Shaping a minibinder against a sigma24 subunit

The starting design is a helical minibinder of 65 residues that rests its first and third helices against a sigma24-family specialized sigma subunit of DNA-directed RNA polymerase, from Desulfallaceae.

Target sequence: MPEKSSLVNDLDQLIIQVYTAGFYLTGHREKAEQLSALVFDKFSLPGFKTNKNLVWLLFCHVFRQYCEEQEEIGMNTTCSESHFLSGVELIQRALLELPPRERVAVILKYKVGLDCGEIAGCMDCSTNHVLGLLAAGKDKLRSKLSL

Starting design: MDDLEEYFNFVQGERDREQAQYVLSRFKEMEELEKQGKLEEEKTKSQVRFYRAYRKVRKKYLGEN

The two are predicted to dock like this:
């Protein structure tokens, strides 16, 4: 039988992961909050079963709509420029410079911990396509971070 | 695992903690404002929506009000 504090920690961890993925994808706390709220609203509906992969499927859907909205408006998604960036800020900038689908694949793989099959399901594409997105995203990150 | 994965995971650990602290402190702040009846006075509509969605999830899965 799980303890109450253990159940609270598991839920809070998932909530934090959704918010954090949104932050890494957008670079803005307010936008991460907006994306998270949309996901949480669906996750809270009666009949929605607890399923980590379904949460990330919803997240990918929400983020795709966000990206289409940004393209329609023509708004940039780049964080404010800094003359002097820390290692954390360099990674955040490098992530934001990735094409959105590469960015999502990288975040789902390395921050959420999904395998390529799970990512393929969330992004509604083939596992081979996910591998291509990951390879391309990683190559770009390596170049931008001088690794 | 290559150098990029190792670097990314190391730096992301600090970032994960930073975002966790931000989110948890934000939820605690908004919970207190709600108890005082000041939530919508002090926070934007987007922030209130974020908090209320969070509370709905907790109610569904933990039985909290």
């Amino acid at each position: 039988m799980p303890e109450k504090s253990s159940l609270v920690n598991d839920l809070d961890q998932l909530i934090i992961q959704v918010y954090t993925a949104g932050f890494y994808l957008t670079g803005h706390r307010e936008k991460a909050e907006q994306l998270s709220a949309l996901v949480f609203d669906k996750f809270s509906l009666p009949g929605f079963k607890t399923n980590k992969n379904l949460v990330w499927l919803l997240f990918c859907h929400v983020f795709r709509q966000y990206c289409e909205e940004q393209e329609e408006i023509g708004m940039n998604t780049t964080c404010s420029e800094s003359h002097f960036l820390s290692g954390v800020e360099l990674i955040q900038r490098a992530l934001l410079e990735l094409p959105p689908r590469e960015r999502v694949a990288v975040i789902l793989k390395y921050k959420v911990g999904l395998d390529c099959g799970e990512i393929a399901g969330c992004m509604d594409c083939s596992t081979n396509h996910v591998l291509g997105l990951l390879a391309a995203g990683k190559d770009k990150l390596r170049s931008k971070l001088s690794l | 695992m290559d150098d990029l994965e190792e670097y990314f995971n190391f730096v992301q650990g600090e970032r994960d903690r930073e975002q966790a602290q931000y989110v948890l402190s934000r939820f605690k702040e908004m919970e207190e404002l709600e108890k005082q009846g000041k939530l919508e006075e002090e926070k934007t509509k987007s922030q209130v929506r974020f908090y209320r969605a969070y509370r709905k999830v907790r109610k569904k899965y933990l039985g909290e009000n």

The binder's first helix runs from target Lys138 and Arg142, past a hydrophobic patch around Ile91, to the rings of Tyr19, Phe23 and Tyr24. Its third helix lies along target Leu11, Phe40 and Phe43. All structures and changes in binding here come from computation, not experiment. Each candidate makes substitutions in the baseline, the best binder so far.

The first candidate is Q19L+F27L. Binder Gln19 lies against target Tyr19, Thr20 and Phe23, and Phe27 against target Ile15. Carrying both substitutions, the modelled complex appears more stable, and this becomes the baseline. Leu19 keeps its neighbours and adds target Tyr24, while Leu27 only grazes Ile15. A nonpolar side chain plausibly suits these aromatic surroundings, though neither substitution is tested alone.

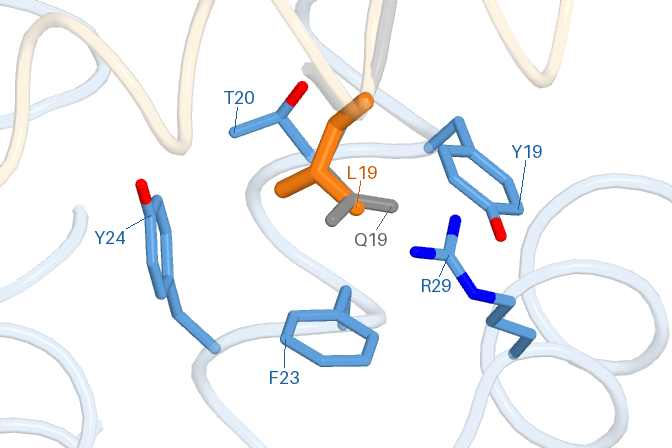
Q19L beside target Tyr19, Thr20, Phe23 and Tyr24, with the old side chain gray, the new one orange and target residues blue. The close-ups each come from a single predicted structure, whose polar contacts are dashed; the text goes by what most predictions agree on, which may be fewer bonds.

In D2E+F8V+A53G, binder Asp2 starts with salt bridges to target Lys138 and Arg142, Phe8 sits among target Ile91, Leu95, Val106 and Tyr110, and Ala53 meets target Ala37 and Phe40. Against the baseline, the candidate ties on predicted binding. Glu2 finds no lasting partner, Val8 retains only Ile91, and Gly53 hardly reaches the target. New contacts from binder Phe50 and Tyr54 to target Phe40 may offset these losses.

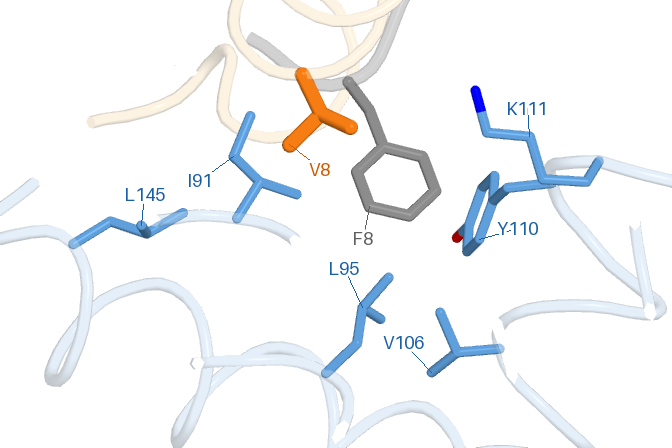
F8V beside target Ile91, Leu95, Val106 and Tyr110.

Next comes L4E+Q12I+D16L. Binder Leu4 touches target Lys138, Leu141 and Arg142. Gln12 and Asp16 both hydrogen-bond to target Tyr24, and Asp16 also pairs with target Lys111. The variant is predicted to bind less strongly. Glu4 forms a salt bridge with Arg142, but binder Asp2 loses its own. Ile12 and Leu16 both meet Lys111 without being able to balance its charge, so lost polar pairing is a reasonable suspect.

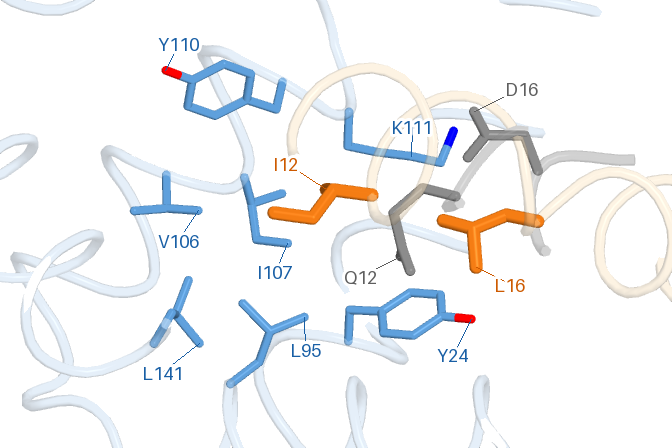
Q12I and D16L near target Tyr24, Tyr110 and Lys111, with the old binder laid onto the new pose.

E5R+K60M alters binder Glu5, which rests on target Tyr110, and Lys60, which hydrogen-bonds to the backbone of target Phe43 and Phe48. When the pair is introduced, predicted binding is essentially unchanged. Arg5 keeps Tyr110 but approaches the like charge of target Lys109. Met60 exchanges the hydrogen bonds for nonpolar contact with target Phe43 and Leu45, perhaps an even trade.

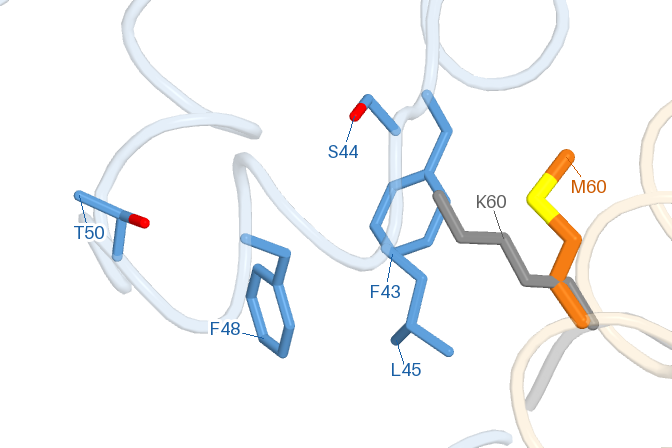
K60M beside target Phe43, Ser44, Leu45 and Phe48.

D2Y+Q12W+L62I replaces the binder's salt-bridging Asp2, the Gln12 bonded to target Tyr24, and Leu62, which touches target Leu7 and Val8. With these substitutions, the modelled complex appears as stable as the baseline. Tyr2 finds target Leu147, Trp12 lies against target Tyr24 and Ile107, and Ile62 keeps the same partners. Added nonpolar surface may compensate for the missing polar bonds.

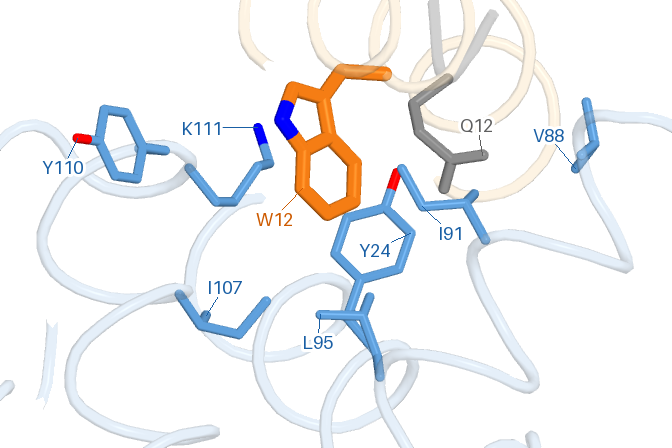
Q12W beside target Tyr24, Ile91, Ile107 and Lys111.

In V57I+E64R, binder Val57 sits against target Phe40 and Phe43, while Glu64 only brushes target Lys4. The candidate is expected to tie with the baseline on binding. Ile57 meets the same rings and Arg64 makes no persistent contact, consistent with an interface that has hardly changed.

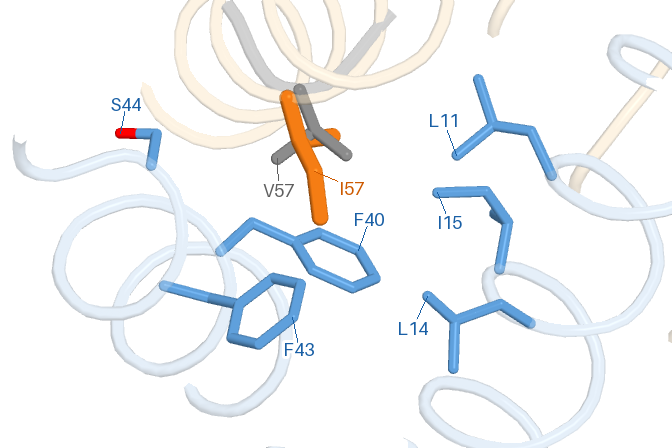
V57I beside target Leu11, Phe40 and Phe43.

Y7G+L19H changes binder Tyr7, which covers target Ile91, Leu145 and Leu147, and Leu19 in the aromatic patch. This variant is expected to bind less strongly. Gly7 scarcely touches Ile91, and His19 loses target Tyr24. Glycine tends to destabilize a helix and histidine is more polar than leucine, so either could contribute.

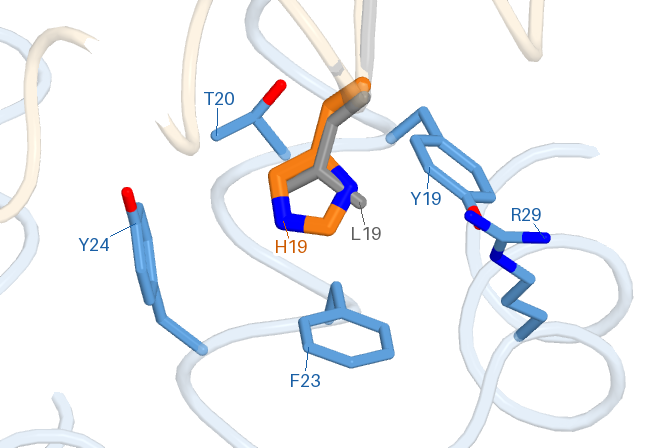
L19H beside target Tyr19, Thr20, Phe23 and Tyr24.

Y7I+A20Y+L62M revisits binder Tyr7, together with Ala20, which faces target Ile16, and Leu62, beside target Leu7 and Val8. When these enter the baseline, predicted binding weakens. Ile7 retains only target Leu147, Tyr20 gains no partner despite its bulk, and Met62 keeps only Val8. Thinner packing at both ends of the interface may be responsible.

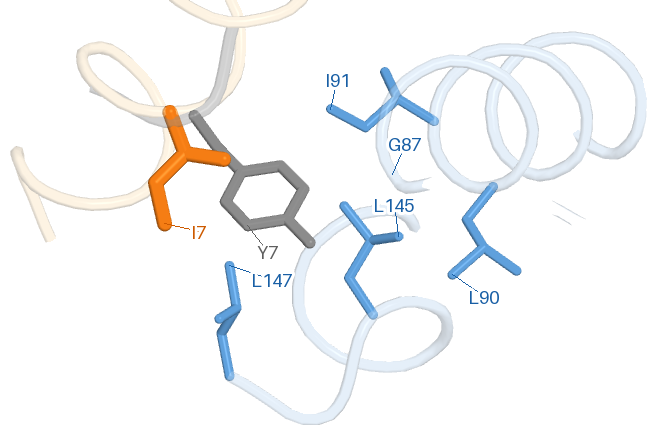
Y7I beside target Ile91, Leu145 and Leu147.

In R15Q+D16Q+A53H, binder Arg15 initially lies along target Phe23, Tyr24 and Val88. Asp16 bonds to target Tyr24 and Lys111, and Ala53 meets target Ala37 and Phe40. Carrying the substitutions, the modelled complex appears far less stable. Gln15 loses both rings, and Gln16 keeps the hydrogen bond but not the salt bridge. His53 gains a hydrogen bond to target Asp41, which seems too little to repay the losses at the centre of the interface.

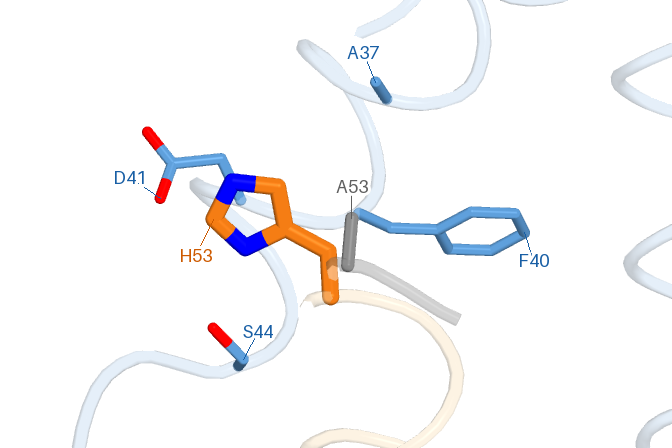
A53H beside target Ala37, Phe40 and Asp41.

Y7L+Q12G+V57I replaces binder Tyr7 over target Ile91, Leu145 and Leu147, Gln12 beside target Tyr24, and Val57 against target Phe40 and Phe43. Set against the baseline, it draws level on computed binding. Leu7 holds only Ile91, Gly12 makes little contact, and Ile57 adds target Leu11. The result suggests that neither the ring at binder position 7 nor the amide at 12 is indispensable.

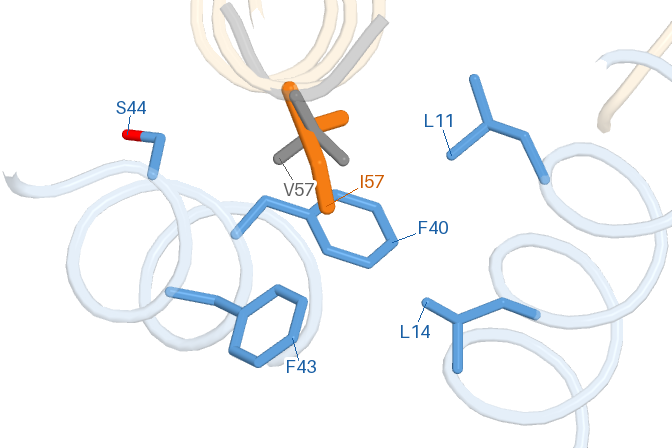
V57I beside target Leu11, Leu14, Phe40 and Phe43.

L19F+Y22F+F50I alters Leu19 in the aromatic patch and two nearby binder residues. Tyr22 touches target Tyr19 and Arg29 and hydrogen-bonds to target Glu33, while Phe50 covers target Glu33, Ser36 and Ala37. The variant is predicted to bind far less strongly. Phe19 keeps the same neighbours, but Phe22, lacking a hydroxyl, loses Glu33 and Arg29. Ile50 also leaves Glu33, touching target Ile15 instead. Losing this hold on Glu33 may matter, although crowding by Phe19 cannot be excluded.

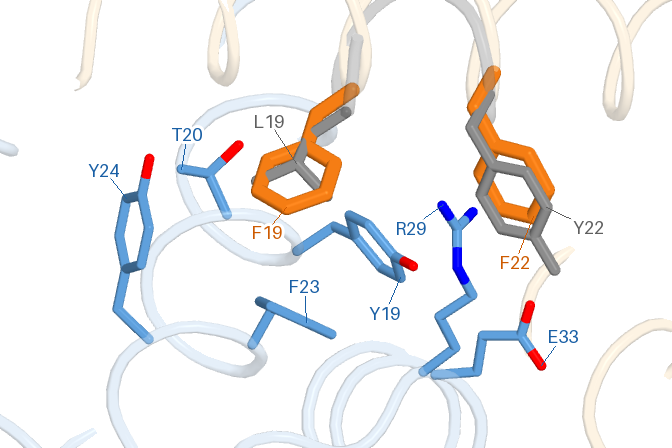
L19F and Y22F beside target Tyr19, Phe23, Arg29 and Glu33.

In R26H+S46N+K56Y, binder Arg26 starts in a salt bridge with target Glu33. Ser46 lightly touches target Glu30 and Gln34, and Lys56 skims target Asp41 and Ser44. Introducing these substitutions weakens predicted binding. His26 hydrogen-bonds to Glu33, Asn46 meets Gln34, and Tyr56 rests on Ser44. Contacts slip elsewhere, including binder Phe8 with target Val106, but no single cause stands out.

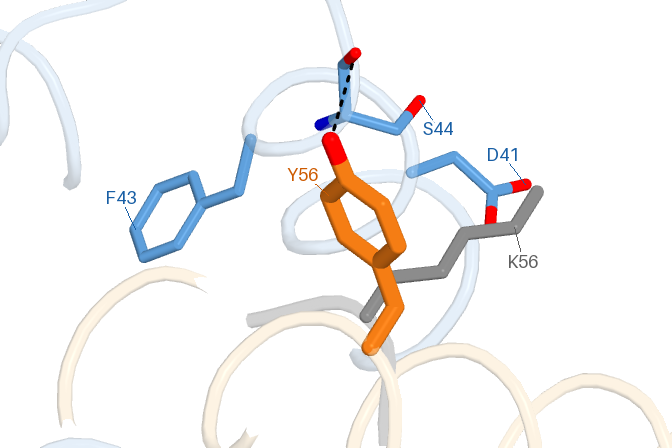
K56Y beside target Asp41, Phe43 and Ser44.

R15F+R49S+Y61W changes binder Arg15, along target Phe23, Tyr24 and Val88; Arg49, paired with target Asp41; and Tyr61, against target Asp10, Leu11 and Thr50. With all three, the modelled complex appears more stable, and the candidate becomes the baseline. Phe15 keeps the arginine's neighbours and adds target Phe84, while Ser49 gives up the salt bridge. Trp61 hydrogen-bonds to the backbone of target Leu7 and nestles among Leu11, Leu14, Phe43 and Phe48. Both new rings plausibly suit their hydrophobic surroundings, but their contributions are not separated.

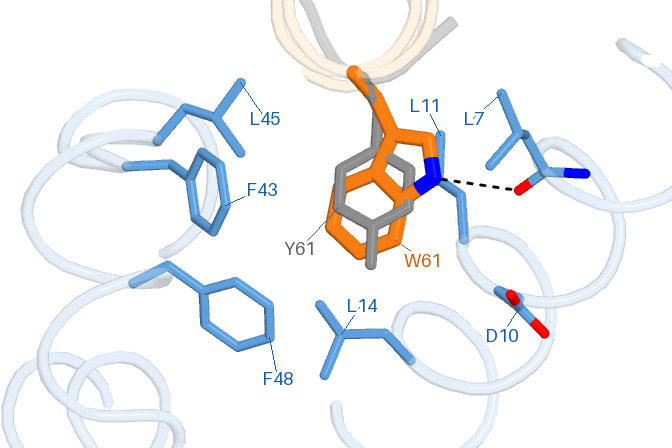
Y61W beside target Leu7, Leu11, Leu14, Phe43 and Phe48.

R17K+M30Q+W61Y takes binder Trp61 out of that pocket and changes Arg17 and Met30, neither of which steadily touches the target. Against the baseline, it is expected to tie on binding. Lys17 and Gln30 stay clear, and Tyr61 merely grazes target Phe43 and Phe48. New contacts with target Ile15 may compensate, but the tie cautions against crediting tryptophan alone for the earlier gain.

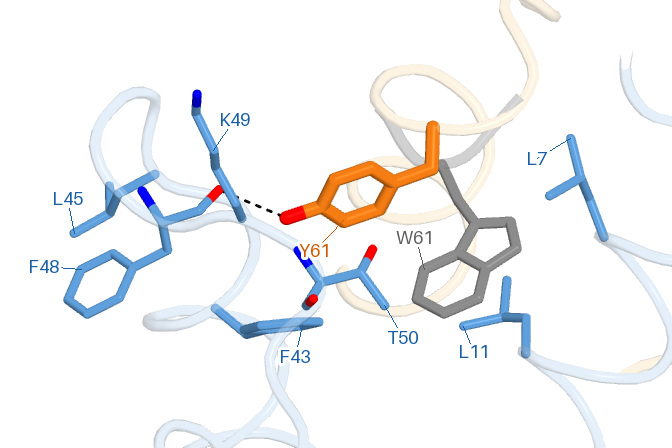
W61Y beside target Leu7, Leu11, Phe43 and Phe48.

V11I+Q12G+W61Y makes the same exchange at Trp61. Binder Val11 touches target Gly87, Val88 and Ile91, and Gln12 now hydrogen-bonds to target Lys111. This variant is predicted to bind less strongly. Ile11 keeps its partners, Gly12 loses the bond, and Tyr61 holds only target Leu7 and Leu11. Q12G and W61Y have each appeared in a tie, so the cost may arise from their combination or from the bulkier Ile11.

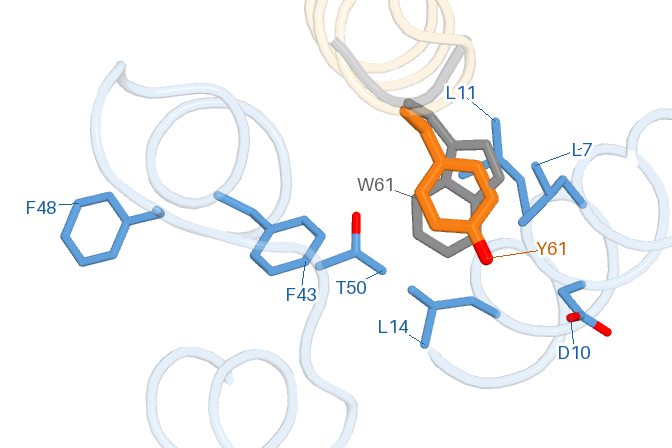
W61Y beside target Leu7, Asp10, Leu11 and Leu14.

In Y7V+F10V+R26N, binder Tyr7 covers target Ile91, Leu145 and Leu147, Phe10 has no regular target contact, and Arg26 pairs with target Glu33. When these substitutions are introduced, predicted binding improves, giving a new baseline. Val7 keeps only Ile91, Val10 stays clear, and Asn26 hardly reaches Glu33. These contacts do not explain the gain. The first helix may settle differently, since binder Asp3 and Leu4 gain contact with target Arg142, and Phe8 with target Leu95.

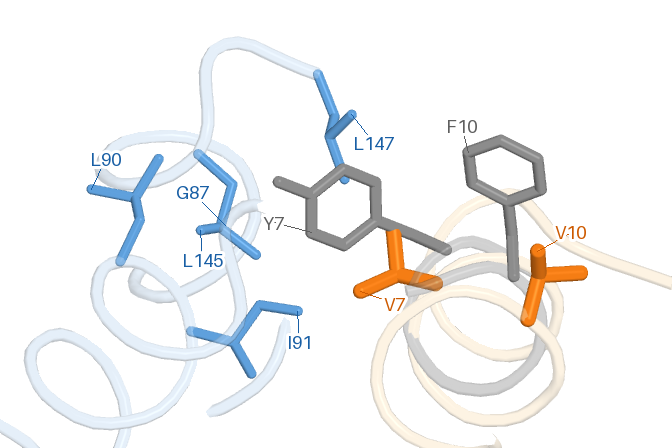
Y7V and F10V with target Ile91, Leu145 and Leu147.

This candidate is the best overall. It carries Y7V+F10V+R15F+Q19L+R26N+F27L+R49S+Y61W, has a confidently modelled interface, and is predicted to bind far better than the starting design.

Final design: MDDLEEVFNVVQGEFDRELAQYVLSNLKEMEELEKQGKLEEEKTKSQVSFYRAYRKVRKKWLGEN

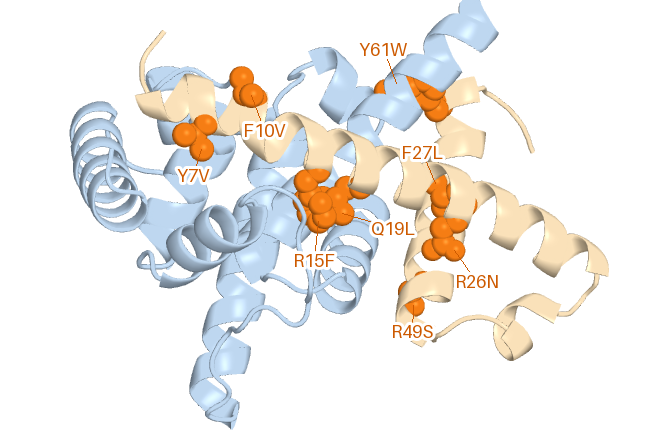
The final complex, with the target pale blue, the binder pale orange and side chains that differ from the start shown as orange spheres.

For this target, the predictions favor nonpolar packing supported by well-placed polar bonds. At the centre, they favor phenylalanine at binder position 15 and leucine at 19, against the aromatic patch around target Phe23. Binder Val7, Phe8 and Val11 cover target Ile91, and Leu4 meets target Leu141. On the third helix, valine or isoleucine at 57 suits target Phe40 and Phe43. Tryptophan at 61 fills the neighbouring pocket more fully than tyrosine, though its own benefit is uncertain.

The favored polar contacts join binder Asp16 to target Tyr24 and Lys111, and the hydroxyl of binder Tyr22 to target Glu33, with binder Phe50 alongside. The salt bridges from binder positions 26 and 49 appear dispensable. The predictions discourage neutralizing position 16, placing glutamine at 15, removing the Tyr22 hydroxyl together with the Phe50 ring, and exchanging Leu19 for histidine or phenylalanine. Because every candidate combines substitutions, these preferences remain inferences from groups of changes.